Student: The binder covers a patch of strands and loops, mixing methionines with charged side chains, on the copper chaperone PCu(A)C from Alphaproteobacteria.

The target sequence is: MSIRYLNSNTLHFTAMIALAVIVFGGHAQAAGVTVSNGWIRKLPANLPAAGYFELHNGGDKAVSLTGANSPACGMLMLHQSKDIGGMEHMSDVASVDVAAGKTVTFAPGGYHLMCMHPGPALQIGAKVPVTLNFRGGTKVVADFAVRNAGGK

The starting design, a 90-residue minibinder, is: MPKVKKLSKEDALIILKEQPGVTYPSSVTPDDIEGFEYEGENGEEMVILLLVNVKPAILYVLGGEDPLAQPVTKELIDEIKKVLEEMAKQ

Computed backbone of the complex, before any changes:
Amino acid sequence: MSIRYLNSNTLHFTAMIALAVIVFGGHAQAAGVTVSNGWIRKLPANLPAAGYFELHNGGDKAVSLTGANSPACGMLMLHQSKDIGGMEHMSDVASVDVAAGKTVTFAPGGYHLMCMHPGPALQIGAKVPVTLNFRGGTKVVADFAVRNAGGK
Amino acid sequence: MPKVKKLSKEDALIILKEQPGVTYPSSVTPDDIEGFEYEGENGEEMVILLLVNVKPAILYVLGGEDPLAQPVTKELIDEIKKVLEEMAKQ
């Protein structure tokens, strides 16, 4: 009788081990976020360098891009141009939201990354890693091609 | 000898839009701007942008030892454009 009955502590321990393994091995990443066509414009005199890319959210929930960094930049910031009183101004951007199934394009004249204090790795013809940070702690790393002033 | 490379009007406007702390009229189009990469004899590098078809005309010197954004006369900016275009042909 006692050999055929596992006591309740043994069953709970076994169930907790299986549940813990499933929880650790089964966590979902923010799947479906794709970064493509990343590039940075390198200007003379180590002027600030603008970066561009496409951000596709193939997941089922909205995502929020909150920041970026790269070892090639002293600081890497989200910026956009705004028309204020008939004058264009560059503004810091706290976040960029991408709805489920949508793409946001960082392109000249819109949103861009701004590489402040470019480092020696930011050389025309090189690729540099850029880490994009999302609300909730998800990170995506992509290689950005370094292009000349003409975007080539 | 200084080295000068002319930028396309489209690239010049994009580069202007990318500059932190620089302001310009929102009505500017590629037809209103000229752009040049400039390397002096001492190796000093800069980007020179000219807003030629706005009033007042504006000279931008980006980088270098004496960066500026300055309204100028049409006569002066036309002369600067002429000199830089001639240097870019060399």

Tutor: Every structure and binding outcome here is computed, and none is measured. Each mutant of the binder is compared with the parent, the best design so far.

Student: L7F+E18D+G40S+V54T would impair recognition of the target. True?

Tutor: True, predicted recognition is impaired. In the binder's first helix, Asp18 keeps Glu18's salt bridge to target Arg41 and hydrogen bond to Tyr52, but no longer rests against Arg41. Binder Phe7 gains target Pro44, while Ser40 and Thr54 make no lasting contact. The shorter acid may be responsible, though it isn't tested alone.

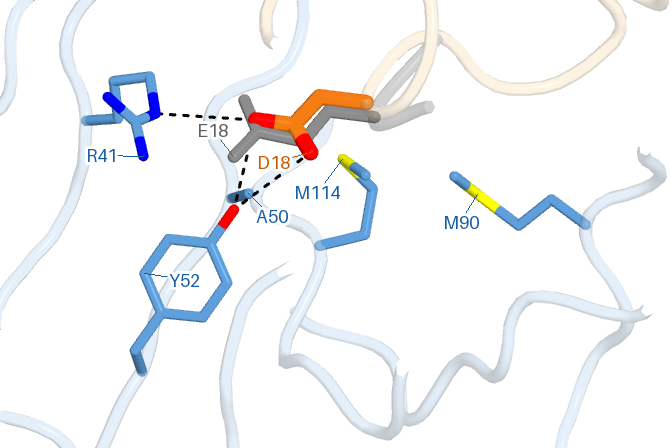
E18D, with the old side chain gray, the new one orange, and target residues including Arg41 and Tyr52 blue. Each close-up shows one of several predicted models, with close polar atoms joined by dashes; the discussion ignores those that don't recur across predictions.

Student: Good or bad for binding: T73S+L76M?

Tutor: Neither, by prediction, so the parent stays. These positions, in a binder loop and the second helix, have no stable target contact before or after.

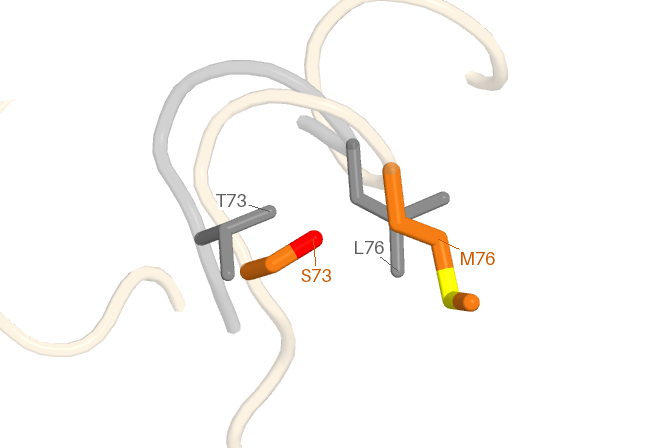
T73S+L76M, with no target residue near enough to draw.

Student: Is binding lost with P20R?

Tutor: Yes, predicted binding declines. The binder's loop residue Pro20 nestles among target Pro48, Met90, Met114 and Met116. Arginine keeps only Met116 of these, reaching instead to Met77, His79 and Asp92. Its new hydrogen bond and salt bridge apparently don't replace a compact ring's fit in a hydrophobic patch.

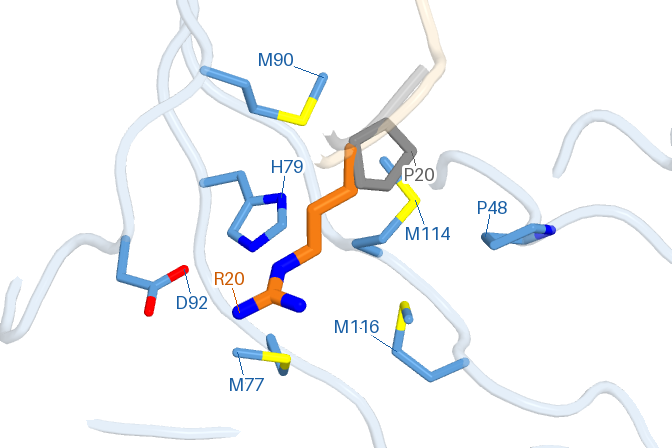
P20R near target Pro48, His79, Met90, Asp92 and Met116.

Student: E18A would impair recognition. True?

Tutor: True, modelled recognition suffers. Binder Ala18 loses the bonds to target Arg41 and Tyr52, only grazes Leu43, Met90 and Met114, and the binder shifts. This suggests that the carboxylate anchors it.

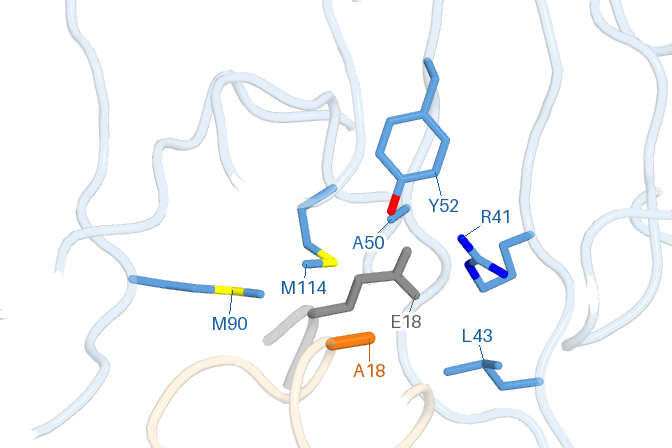
E18A beside target Arg41, Leu43 and Tyr52.

Student: Is P20K+S26R+E45K+L62W good or bad for binding?

Tutor: Very bad, as computed. In the parent, binder Pro20 meets the target's methionines, Ser26 hydrogen-bonds around target Asp83 and Glu88, and binder Glu45 and Leu62 touch target Pro44 and Leu47, respectively. The mutant can't be placed reliably, so its contacts are unknown and no mutation can be singled out.

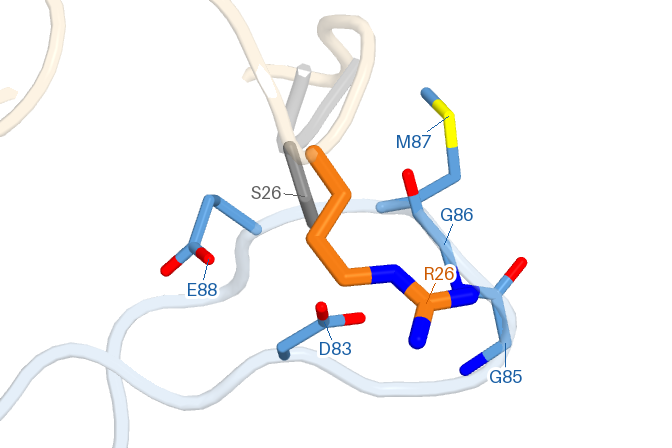
S26R, overlaid on the parent's pose, near target Asp83, Gly86 and Glu88.

Student: Is binding lost with P25K?

Tutor: Yes, predicted binding falls steeply. The binder's loop residue Pro25 lies against target Met87, and with lysine no trustworthy arrangement emerges. Proline probably supplies both a nonpolar contact and the stiffness that aligns its neighbours' backbone hydrogen bonds to the target.

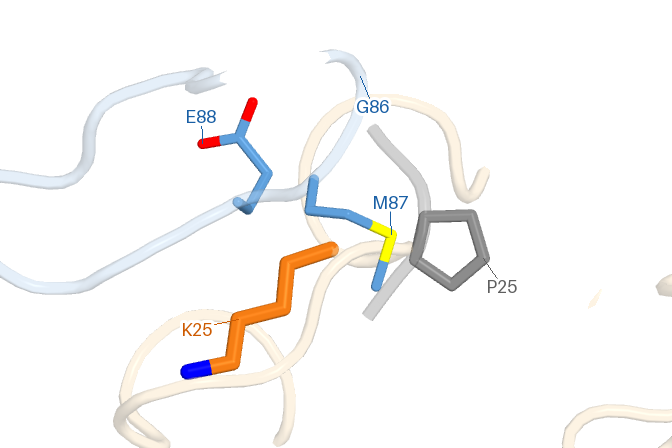
P25K, overlaid on the parent's pose, beside target Gly86, Met87 and Glu88.

Student: T23N would impair recognition. True?

Tutor: Not true; predicted recognition improves, and this becomes the parent. The binder's loop residue Thr23 leans on target His89, whereas Asn23 only brushes that region. Binder Ile14 and Ile15 gain target Arg41 and Pro44 as other contacts lapse, but the same gains occur with P20R and E18A, so the contacts don't explain the improvement.

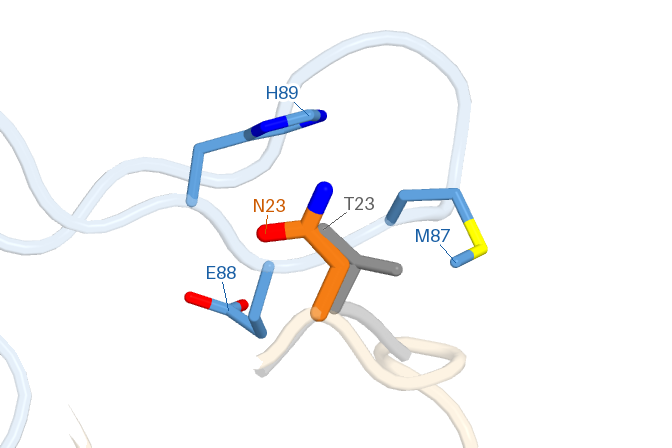
T23N beside target Met87, Glu88 and His89.

Student: Good or bad for binding: P2A+Q70I?

Tutor: Good, in the prediction, and both are carried forward. Neither binder position, one in a loop and one in a strand, contacts the target steadily before or after, so the interface offers no explanation.

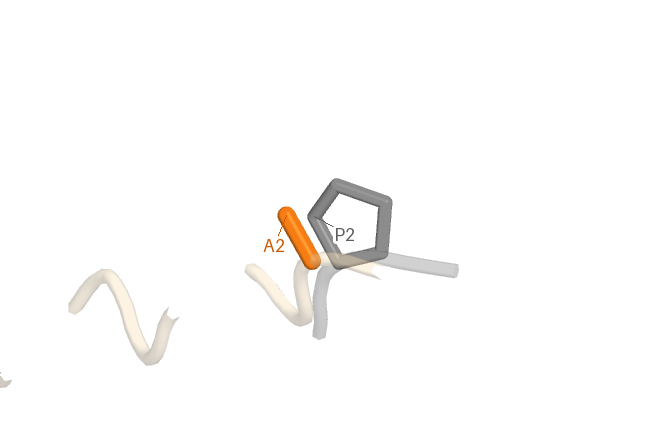
P2A, with no target residue within drawing range.

Student: Is binding lost with D11W+S26R?

Tutor: Yes, computed binding declines. Binder Asp11, in the first helix, hardly reaches the target, while Trp11 covers target Asn148, Ala149 and Gly150. In the binder's loop, Arg26 forms a salt bridge with target Asp83 and keeps the backbone bond to Gly86, but serine's side-chain hydrogen bonds disappear. Those may matter more than the added contacts, though either mutation could be at fault.

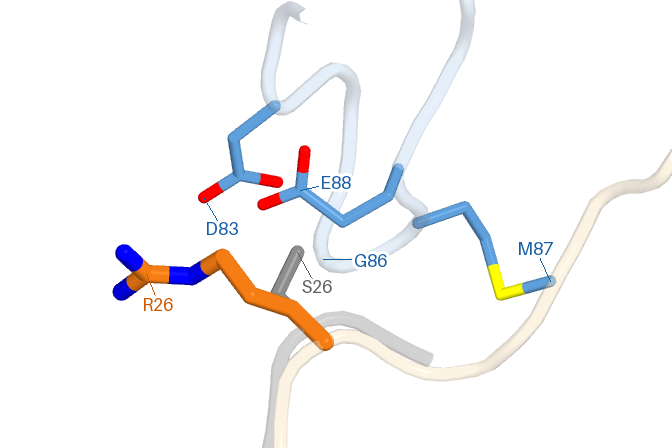
S26R near target Asp83, Gly86 and Glu88.

Student: Q19Y+S26K+K55E+G63K would impair recognition. True?

Tutor: True, and severely, as modelled. Binder Lys26 also trades serine's side-chain hydrogen bonds for a salt bridge to target Asp83. Among the other binder loop mutations, Tyr19 sits more firmly against target Leu47 and Pro48, Lys63 skims target Leu47, and Glu55 has no target partner. Binder Ile15, Glu18 and Pro20 each lose some packing. A long cation at 26 again looks suspect, but isn't isolated.

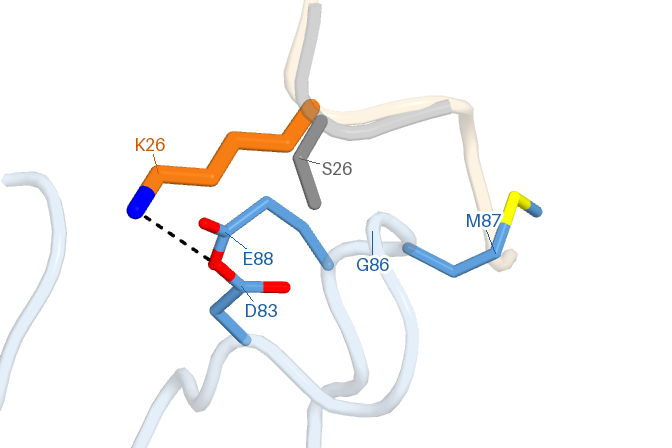
S26K near target Asp83, Gly86 and Glu88.

Student: Good or bad for binding: D11E+K17I+E18G+Y24N?

Tutor: Predicted to be very bad. Binder Gly18 gives up target Arg41 and Tyr52, and glycine may also loosen the helix. Binder Asn24 loses Tyr24's backbone hydrogen bond to target Glu88. In return, binder Glu11 settles against target Ala149, while Ile17, like the lysine it replaces, scarcely meets target Met90. The lost polar anchors are the likely cause.

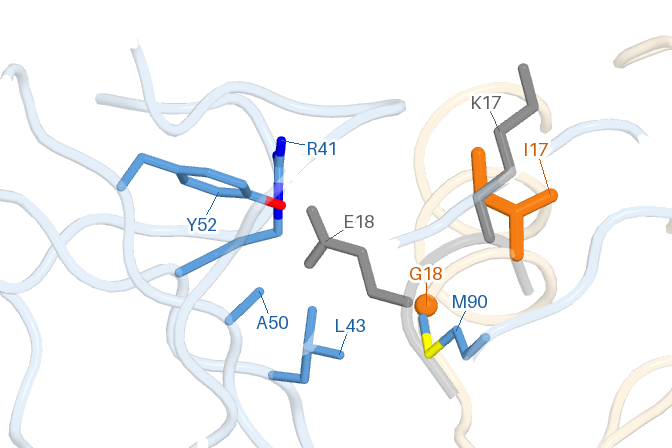
E18G and K17I near target Arg41, Tyr52 and Met90.

Student: Is binding lost with Y24K+G63K+E65D+K81L?

Tutor: No, predicted binding is gained, making this the new parent. Binder Lys24 retains tyrosine's backbone bond and packing with target Glu88, so the ring seems dispensable. The binder's loop residue Asp65 hydrogen-bonds to target His117, which Glu65 doesn't hold in the parent, and binder Lys17 gains a salt bridge to target Glu88 as Ser26 lets go of it. Binder Lys63 and Leu81 have little or no contact. The new polar pairs may help, but the credit belongs to the set.

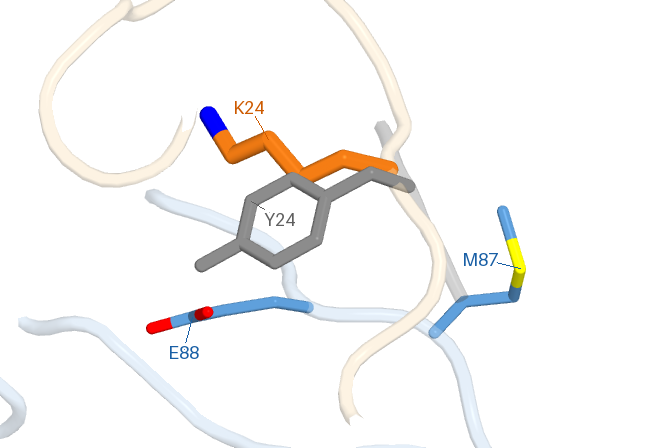
Y24K beside target Met87 and Glu88.

Student: E18L+S26V+L62R+K63F would impair recognition. True?

Tutor: True, recognition is expected to be far poorer. Binder Leu18 touches target Leu43 and Ala50 instead of bonding to Arg41 and Tyr52. Binder Val26 keeps the backbone bond to target Gly86 but has no hydroxyl for Asp83. Binder Arg62 still meets target Leu47, and Phe63 makes no lasting contact. Nonpolar packing seems a poor substitute for those polar bonds.

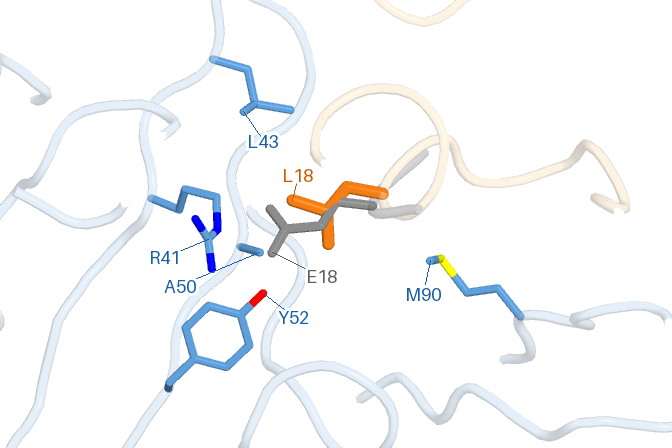
E18L among target Arg41, Leu43, Ala50 and Tyr52.

Student: Is P20Y good or bad for binding?

Tutor: Very bad, by prediction. Binder Tyr20 keeps target Met90, touches His79 and hydrogen-bonds to Asp92, but abandons Pro48, Met114 and Met116. As with arginine, a large side chain seems unable to sit where proline does.

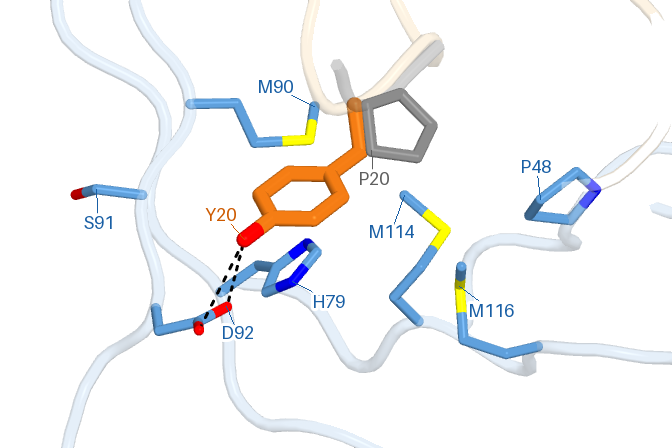
P20Y near target Pro48, His79, Met90 and Asp92.

Student: Is binding lost with I15L+K17E+E18K+M46W?

Tutor: Yes, modelled binding drops sharply, with no dependable placement. In the parent, binder Ile15 rests on target Leu43 and Pro44, and binder Met46 just reaches target Ala45. The charge reversals would turn salt bridges into likely repulsions, with binder Glu17 facing target Glu88 and binder Lys18 facing target Arg41.

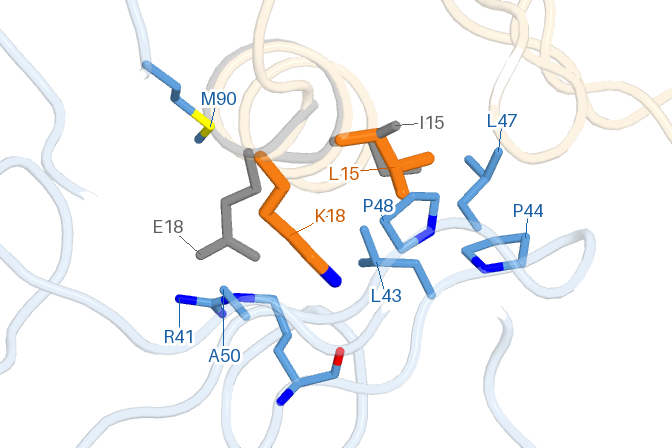
E18K and I15L, overlaid on the parent's pose, near target Arg41, Leu43 and Pro44.

Student: L7F+E18S+Q19F+D65R would impair recognition. True?

Tutor: True, predicted recognition is greatly impaired. In the parent, binder Glu18 holds target Arg41 and Tyr52, while binder Asp65, Gln19 and, faintly, Leu7 meet target His117, Leu47 and Pro44, respectively. The mutant's position is too uncertain to show new contacts, but removing both acids is a plausible cause.

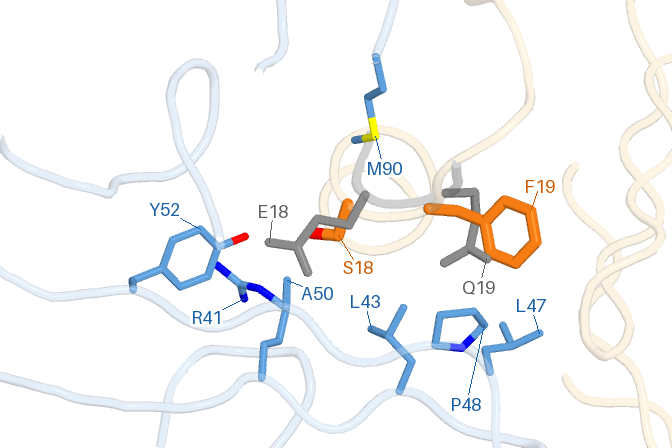
E18S and Q19F near target Arg41, Leu47 and Tyr52.

Student: Good or bad for binding: E37V+V47Y?

Tutor: Very bad, as computed. On the binder's strands, Val37 loses glutamate's contact with target Pro44, while Tyr47 spreads beyond valine's partner, target Leu47, onto Pro44 and Ala45. Binder Ile15 also loses target Pro44, so the ring may crowd this ridge, though the two effects can't be separated.

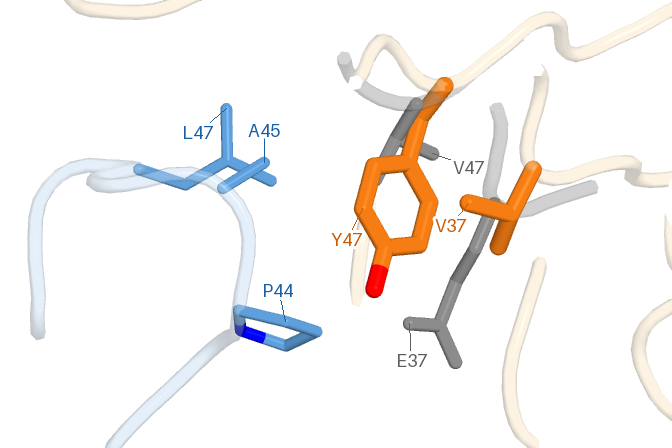
V47Y and E37V beside target Pro44, Ala45 and Leu47.

Student: Which design comes out best overall?

Tutor: The one carrying P2A+T23N+Y24K+G63K+E65D+Q70I+K81L. It is predicted to bind far better than the start, with a confidently modelled interface in which binder Asn23 now hydrogen-bonds to target His89.

Its sequence is: MAKVKKLSKEDALIILKEQPGVNKPSSVTPDDIEGFEYEGENGEEMVILLLVNVKPAILYVLKGDDPLAIPVTKELIDEILKVLEEMAKQ

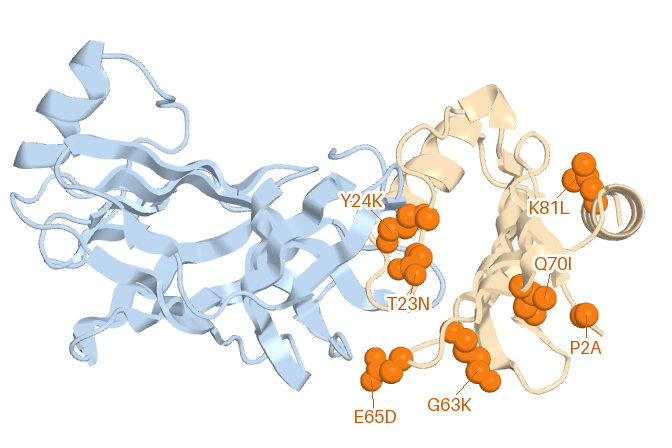
The final complex, with the target pale blue, the binder pale orange, and side chains that differ from the start as orange spheres.

Student: So what does this target want from a binder?

Tutor: The predictions favor glutamate at binder position 18 for target Arg41 and Tyr52, proline at 20 for the target's methionine patch, proline at 25 against target Met87, and asparagine over threonine at 23. Single mutations support each of these.

Combined mutations suggest, less firmly, a small hydrogen-bonding serine at binder position 26 for target Asp83, a backbone bond from 24 and a lysine at 17 for target Glu88, and aspartate at 65 for target His117. Binder Ile15, Glu37, Val47 and Leu62 cover the target's ridge from Leu43 to Leu47.

The predictions disfavor removing the acid at binder position 18, large side chains at 20, lysine at 25, and probably long cations at 26 or bulk at 47. A new salt bridge or broader contact doesn't appear to repay the loss of a well-fitted anchor.